Biochemist: The target is the copper chaperone CopZ from an unclassified Chloroflexota organism: MSATSPTEETVRFPVRGMTCGSCVNRIMRAVGRIDGVTKVRVDLVGETTTVRREPALVSNAVLAAAVAEAGYDADLDAAEVIARGVDRSLLDRILGRS

The starting binder is a nanobody: QVQLVESGGGLVQAGGSLRLSCAASGSILDFDVMGWYRQAPGKQRELVAVINTEGITKYADSVEGRSTISSDNAKNTVYLQLSSLKPEDTAVYYCNAMDVYIGRGLEIEGYWGQGTQVTVSS

Structure prediction before any mutation:
């Protein structure tokens, strides 16, 4: 029985009710303690949270529940799944080449 | 929250070389791309070189053939080796750690160091 390689993905979703810096810490703690979450970024001004997670371990429902437990409202229906990995072609785009 | 600290800048004569270092407070493998930018007086900040987590590198045309970006993942440090330096290479050099998002378009979220001054005299 071999372990499968983790297949991380990044999801960004709106979060309502974030009004201060302590909101950031609460969400980061609540989401960051979930098994399978490796990175959490909270954008207070943009009113979003970005999460790097193993989707087999961490569903959108789990993310929404953790944010709700922290006292905020996550809109996972508006979530955007963001690809990760920057190959040679994307490095050229970052440099401003086609 | 990562902190990036650049070092290795200074005054060098034209034709000389410098090695710039960027020490990160955490793992550089947590980012999609590490890069070096520079900003000369009165000019816009421009990208110099980038490296991804697999070690693939790309360079701006202005420094290709005269620069090498590399990483030491165990030390959480990225380097920029500059050679055959010219007075027009005079700038503040900034390290940049980038998360790259590909939704409907390309979106980059970056973290910056405070910069290190490179001055090339004739």
């Amino acid at each position: 029985m071999s372990a499968t390689s983790p297949t991380e993905e990044t999801v960004r979703f709106p979060v309502r009710g974030m009004t201060c810096g302590s909101c950031v810490n609460r969400i980061m703690r609540a989401v960051g303690r979930i098994d399978g979450v490796t990175k959490v970024r909270v954008d207070l001004v943009g009113e979003t949270t970005t999460v790097r997670r193993e989707p087999a371990l961490v569903s959108n429902a789990v993310l929404a529940a953790a944010v709700a437990e922290a006292g905020y409202d996550a809109d996972l229906d508006a979530a955007e799944v963001i690809a990760r990995g920057v190959d040679r072609s994307l490095l050229d785009r970052i440099l401003g080449r086609s | 929250q990562v902190q990036l600290v650049e070092s290795g800048g200074g005054l060098v004569q034209a034709g000389g070389s410098l090695r710039l270092s960027c020490a990160a407070s955490g793992s550089i493998l947590d980012f999609d791309v590490m890069g070096w930018y520079r900003q000369a007086p009165g000019k816009q900040r421009e990208l110099v070189a980038v490296i991804n987590t697999e070690g693939i590198t790309k360079y701006a045309d202005s420094v290709e053939g005269r620069s090498t970006i590399s990483s030491d993942n165990a030390k959480n440090t990225v380097y920029l080796q500059l050679s055959s330096l010219k007075p027009e290479d005079t700038a503040v050099y900034y390290c940049n750690a980038m998360d790259v998002y590909i939704g409907r378009g390309l979106e980059i979220e970056g973290y910056w160091g405070q910069g290190t001054q490179v001055t090339v005299s004739s």

How does it sit on the target?

Structural biologist: It has no reliable placement. All structures and binding effects here are computed predictions, not experimental measurements. Numbering runs sequentially along each chain, without an antibody scheme, and residues are the binder's unless I assign them to the target.

Biochemist: The first step is Val50→Met in CDR2 with Glu107→Lys in CDR3. I need something at least as good as the start. Does this clear that bar?

Structural biologist: Neither original residue has contacts I can trust. The variant is predicted to fall short. It also lacks a settled pose, so contacts cannot explain why.

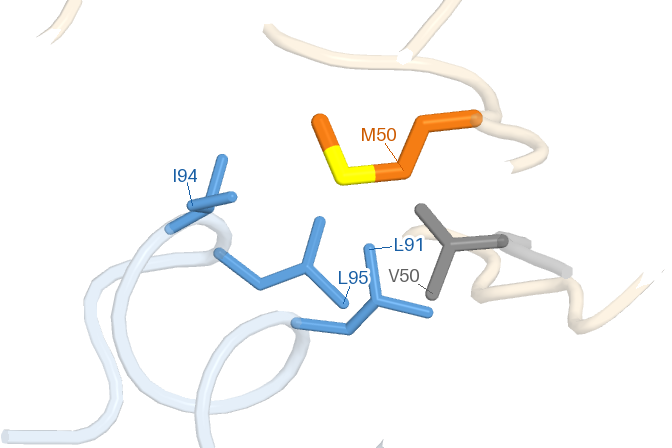
Val50→Met, with the old side chain gray, the new one orange, and target Leu91, Ile94 and Leu95 blue. The close-ups each come from a single predicted structure, whose polar contacts are dashed; the description keeps to bonds found in a majority of the models.

Biochemist: Is Lys58→Leu in CDR2 predicted to make it a weaker binder?

Structural biologist: Lys58 has no dependable partners in the starting design, and predicted binding is about unchanged. The placement remains uncertain, and we keep the start.

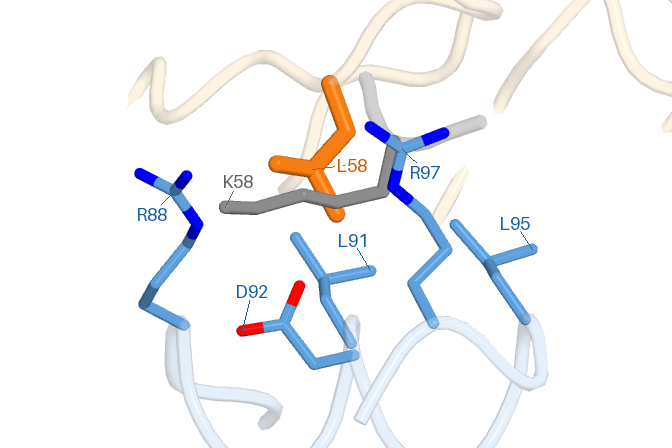
Lys58→Leu with target Arg88, Asp92 and Leu95.

Biochemist: What do Asp99→Glu and Ile102→Arg in CDR3 do to binding?

Structural biologist: Again, the old contacts are unclear. The pair strengthens predicted binding and becomes the best design so far. A pose emerges: Glu99 forms a salt bridge with target Lys39, while Arg102 lies against target Ala83 and Leu90 and hydrogen-bonds to the target backbone at Ala83, Arg84 and Gly85. Longer reach may help both, but I cannot divide the credit.

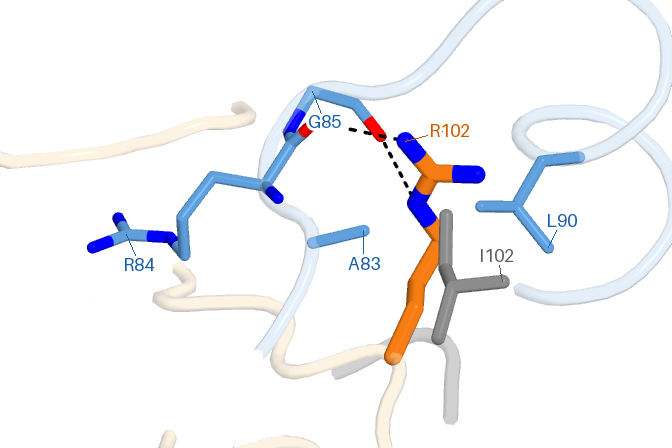
Ile102→Arg with target Ala83, Arg84, Gly85 and Leu90.

Biochemist: What's the likely effect of Asn52→Thr in CDR2?

Structural biologist: Asn52 hydrogen-bonds to the backbone of target Val86. No real change is expected. Threonine instead nestles against target Val86 and Leu91, and Ile56 picks up target Asp87, so packing may offset the lost bond. Asn52 stays.

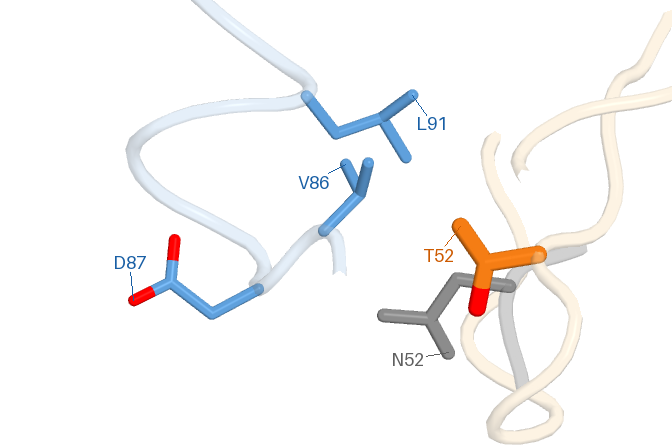
Asn52→Thr with target Val86, Asp87 and Leu91.

Biochemist: How about Tyr101→Asn with Tyr111→Gln in CDR3? Worth it?

Structural biologist: Tyr101 rests on target Arg41, Thr50, Ile82 and Arg84; Tyr111 has no regular partner. Probably not, as binding is predicted to fall sharply. The pose becomes uncertain. I suspect the loss of Tyr101's broad ring, though neither edit is isolated.

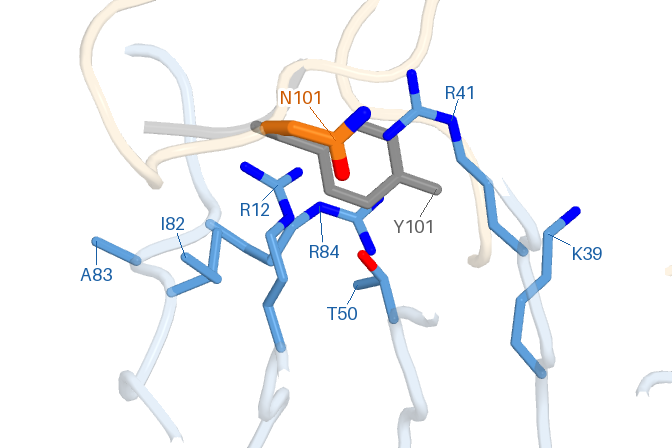
Tyr101→Asn, laid onto the earlier design's pose, with target Arg41, Thr50, Ile82 and Arg84.

Biochemist: Is poorer binding expected from Ile56→His in CDR2 with Val100→Tyr in CDR3?

Structural biologist: Ile56 leans on target Arg88. Val100 touches target Val86 and Ile94, and its backbone bonds to target Arg84. Yes, much weaker binding is predicted, with no clear pose left. Tyrosine may be too bulky for valine's hydrophobic niche, but histidine could also contribute.

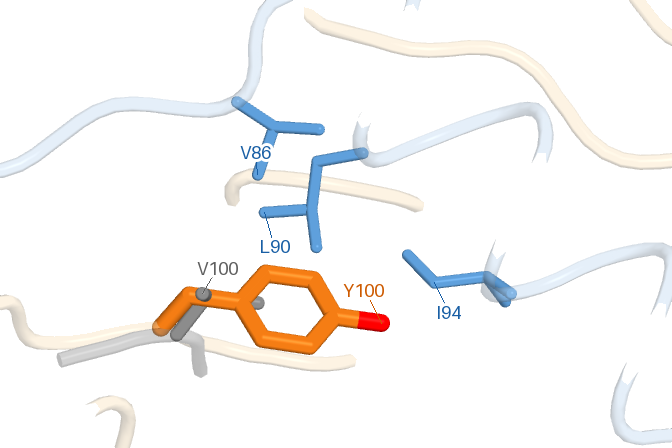
Val100→Tyr with target Val86, Leu90 and Ile94.

Biochemist: Does Ile28→Val in CDR1 at least match the best design so far?

Structural biologist: Ile28 makes no consistent contact. The variant is predicted to surpass that design, and is carried forward. Val28 meets target Lys39 and Asp30 gains a salt bridge to target Arg84, although Tyr101 loses target Thr50. Trimming one carbon may let the loop settle closer.

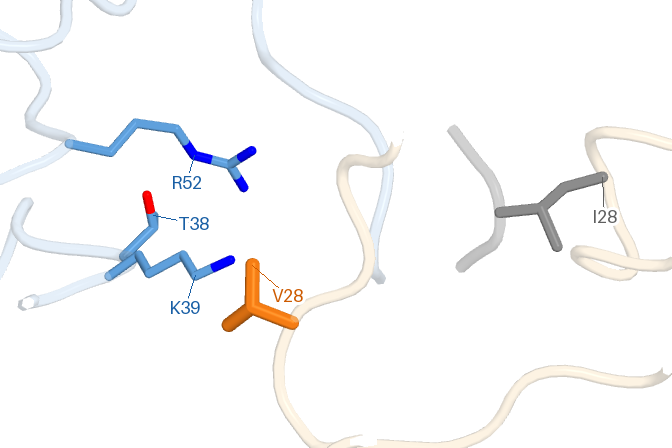
Ile28→Val, the old binder laid onto the new pose, with target Thr38, Lys39 and Arg52.

Biochemist: Are Lys58→Glu and, in CDR3, Arg104→Ser predicted to make it a weaker binder?

Structural biologist: Lys58 forms a salt bridge with target Asp92 and touches target Leu95; Arg104's backbone bonds to target Glu80. No, the prediction is a stronger one, and both edits are kept. Glu58 bridges to target Arg88 and Arg97 and packs against target Leu91 and Leu95, while Tyr59's backbone gains a bond to target Arg97. Pairing with the arginines plausibly outweighs repulsion from nearby target Asp92. Ser104 retains the backbone bond and may share the credit.

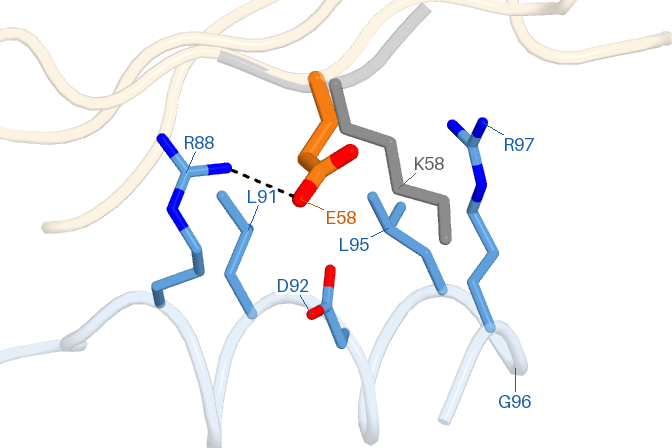
Lys58→Glu with target Arg88, Asp92, Leu95 and Arg97.

Biochemist: What do the reversals Val28→Ile and Ser104→Arg do?

Structural biologist: Val28 touches target Lys39, and Ser104 has that bond to target Glu80. The pair greatly weakens modelled binding. Arg104 keeps the bond, but Ile28 disengages and Asp30 loses its bridge to target Arg84. That fits valine's earlier advantage without excluding a cost from arginine.

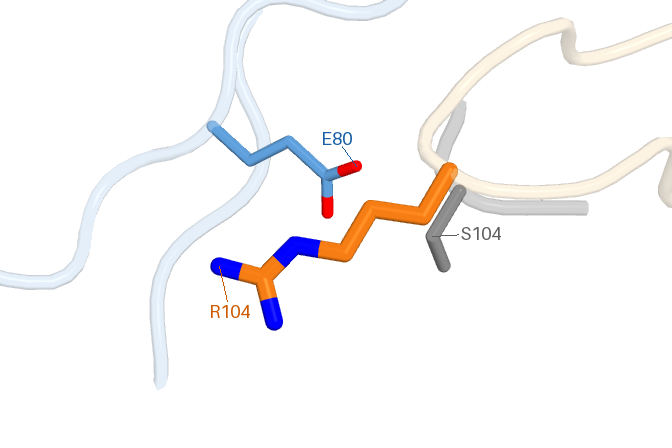
Ser104→Arg with target Glu80.

Biochemist: What's the likely effect of Tyr101→Trp?

Structural biologist: Tyr101 now sits among target Thr10, Arg41, Thr50, Ile82 and Arg84. A large loss is predicted. Tryptophan keeps all those neighbours and adds target Lys39, so the contacts don't explain it. Perhaps the larger ring fits awkwardly.

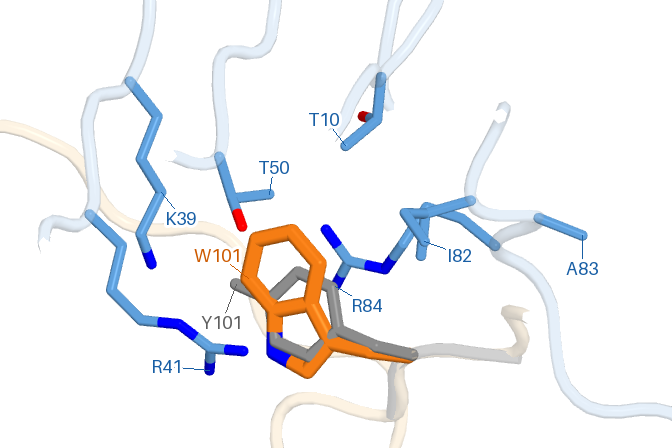
Tyr101→Trp with target Thr10, Lys39, Arg41 and Ile82.

Biochemist: Is Phe31→Leu in CDR1 with Asn52→His worthwhile?

Structural biologist: Phe31 has no lasting contact, while Asn52 bonds to the backbone of target Val86. Probably not; computed binding drops steeply. His52 preserves the bond and Leu31 grazes target Met1. Elsewhere, Asp32 loses its bond to target Gly85, Leu47 leaves target Leu95, and Tyr101 leaves target Arg41, suggesting a shift across the interface.

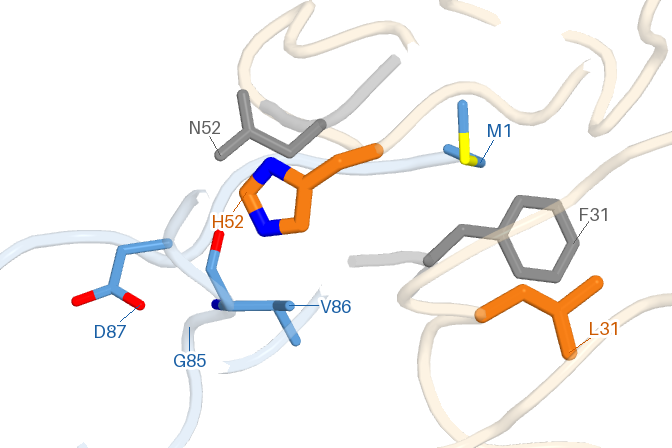
Asn52→His and Phe31→Leu with target Met1, Gly85 and Val86.

Biochemist: Is Leu29→Tyr in CDR1 with Thr57→Trp in CDR2 expected to bind less well than the best design so far?

Structural biologist: Leu29 has no stable partner, and Thr57's backbone bonds to target Arg88. Yes, weaker binding is predicted. Trp57 keeps that bond, Tyr29 brushes target Arg52, and Glu58's packing moves from target Leu91 to target Arg97. The added bulk seems to buy little useful contact.

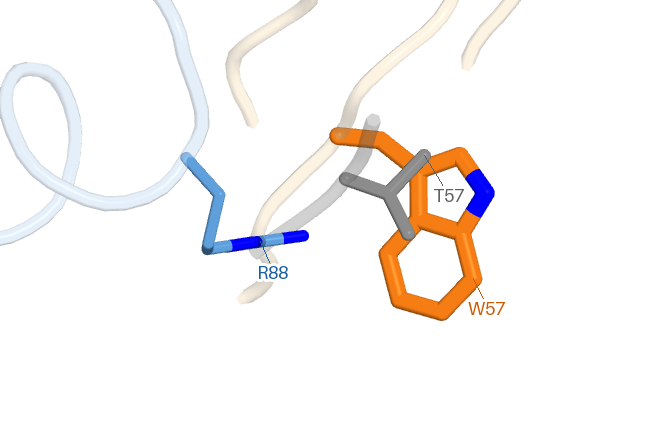
Thr57→Trp with target Arg88.

Biochemist: Does Asn52→Asp with Leu106→Tyr in CDR3 clear the bar?

Structural biologist: Asn52 has its bond to target Val86, and Leu106 lies against target Leu90. No, it is predicted to fall short. Tyr106 keeps its neighbour, but Asp52 loses the bond, perhaps because aspartate lacks asparagine's donor group. Arg102's bond to target Arg84 and Ser104's to target Glu80 also go, and new contacts with target Gly85 apparently don't compensate.

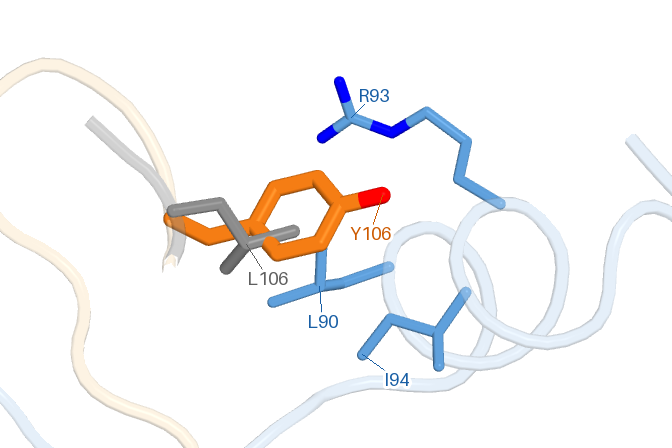
Leu106→Tyr with target Leu90, Arg93 and Ile94.

Biochemist: Is Leu29→Tyr alone expected to weaken the binder?

Structural biologist: Leu29, as before, has no steady hold on the target. Yes, predicted binding is weaker, so the earlier loss did not require Trp57. Tyrosine only skims target Arg52, which leaves the cause unclear.

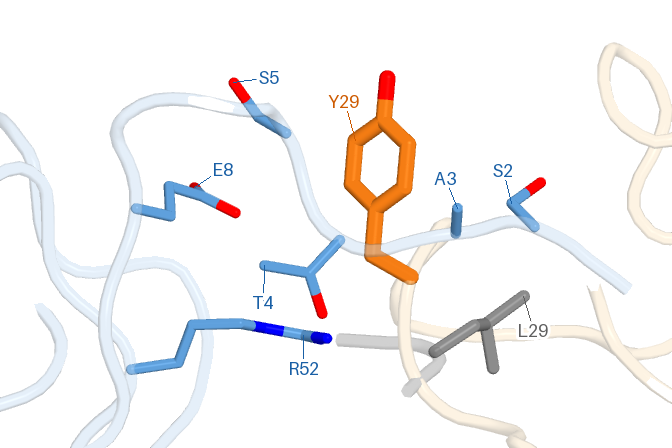
Leu29→Tyr, the old binder laid onto the new pose, with target Thr4, Glu8 and Arg52.

Biochemist: What does Asp32→Tyr in CDR1 do to binding?

Structural biologist: Asp32 forms a salt bridge with target Arg84, bonds to the backbone of target Gly85 and touches target Val86. The edit severely weakens predicted binding, and no trustworthy pose remains. A large neutral ring presumably cannot replace a compact carboxylate in this network.

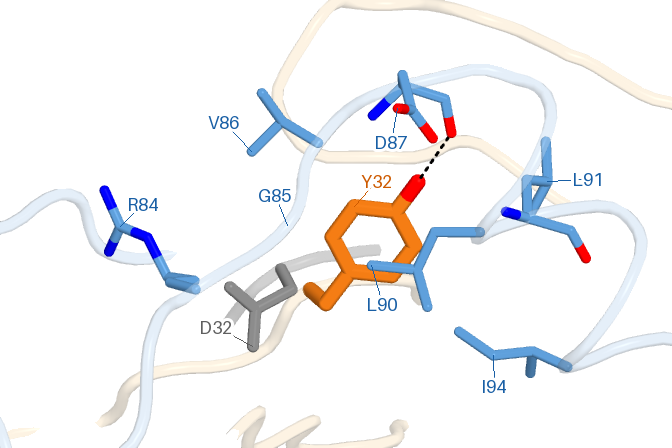
Asp32→Tyr with target Arg84, Gly85 and Val86.

Biochemist: What's the likely effect of Leu106→Tyr by itself?

Structural biologist: Leu106's partner is target Leu90. A large loss is expected, more than when Asp52 accompanies it. Tyrosine additionally reaches target Ile94, but Ser104 again loses its bond to target Glu80. The ring may displace this stretch of CDR3.

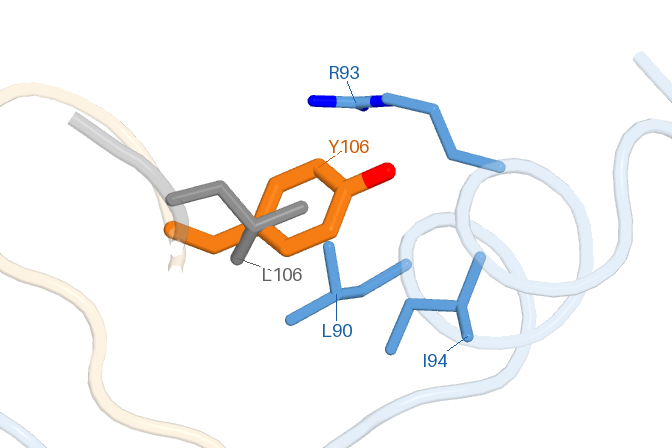
Leu106→Tyr beside target Leu90, Arg93 and Ile94.

Biochemist: And Phe31→Leu on its own? Worth it?

Structural biologist: Phe31 doesn't consistently touch the target. Probably not, since binding is predicted to fall heavily even without His52. Leu31 makes glancing contact with target Met1 and Ser2, and Asp32 again loses its bond to target Gly85. I infer that phenylalanine supports the loop's shape.

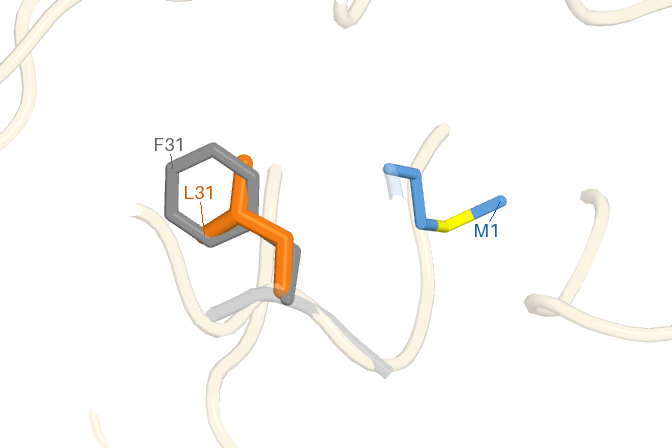
Phe31→Leu with target Met1.

Biochemist: Is weaker binding predicted for Asp30→Glu in CDR1 with Ser104→Arg?

Structural biologist: Asp30 forms salt bridges with target Lys39, Arg52 and Arg84; Ser104's backbone bonds to target Glu80. Yes, binding is predicted to be far weaker. Glu30 keeps the arginines but trades target Lys39 for target Thr4, and Tyr101 loses target Arg41. Glutamate may be too long here. Arg104 keeps its bond, yet both steps restoring it fare badly, so either edit could be responsible.

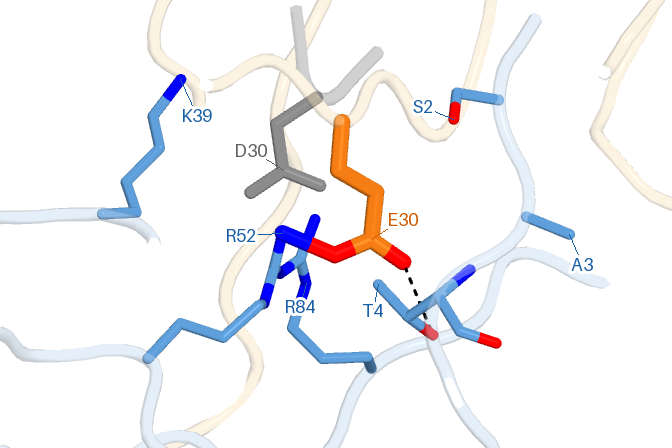
Asp30→Glu with target Thr4, Lys39, Arg52 and Arg84.

Biochemist: Which design comes out best overall?

Structural biologist: The one carrying Ile28→Val, Lys58→Glu, Asp99→Glu, Ile102→Arg and Arg104→Ser: QVQLVESGGGLVQAGGSLRLSCAASGSVLDFDVMGWYRQAPGKQRELVAVINTEGITEYADSVEGRSTISSDNAKNTVYLQLSSLKPEDTAVYYCNAMEVYRGSGLEIEGYWGQGTQVTVSS

It is predicted to bind far better than the start, with moderate confidence in the interface.

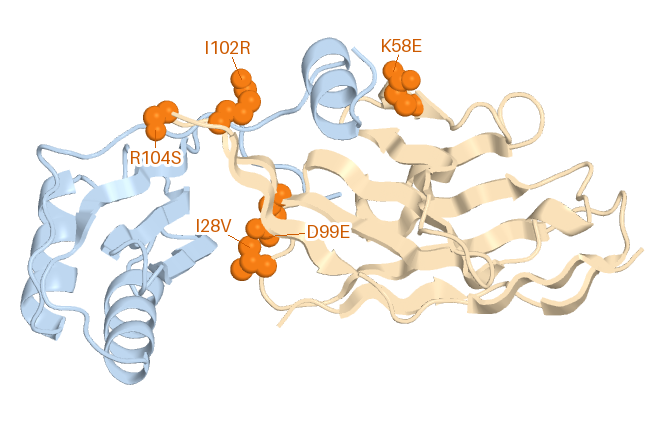
The final complex, with the target pale blue, the binder pale orange and side chains that differ from the start as orange spheres.

Biochemist: So what does this target want from a binder?

Structural biologist: The predictions favor acidic side chains facing its basic ones: Asp30, Asp32 and Glu99 around target Lys39, Arg52 and Arg84; Glu58 by target Arg88 and Arg97; and Glu107 and Glu109 by target Arg41. Among these sits Tyr101's ring, while Arg102 and Asn52 hydrogen-bond along the target backbone from Ala83 to Val86. Aliphatic residues, including Val33, Val50, Val100 and Leu106, cover the target's hydrophobic Val86, Leu90, Leu91, Ile94 and Leu95.

They also favor a compact valine at 28 and, less certainly, serine at 104. They argue against tyrosine at 29, 32 or 106, tryptophan at 101, and leucine in place of Phe31. In these models, extra contacts from a bigger side chain need not help, and a residue that doesn't consistently touch the target can still matter greatly.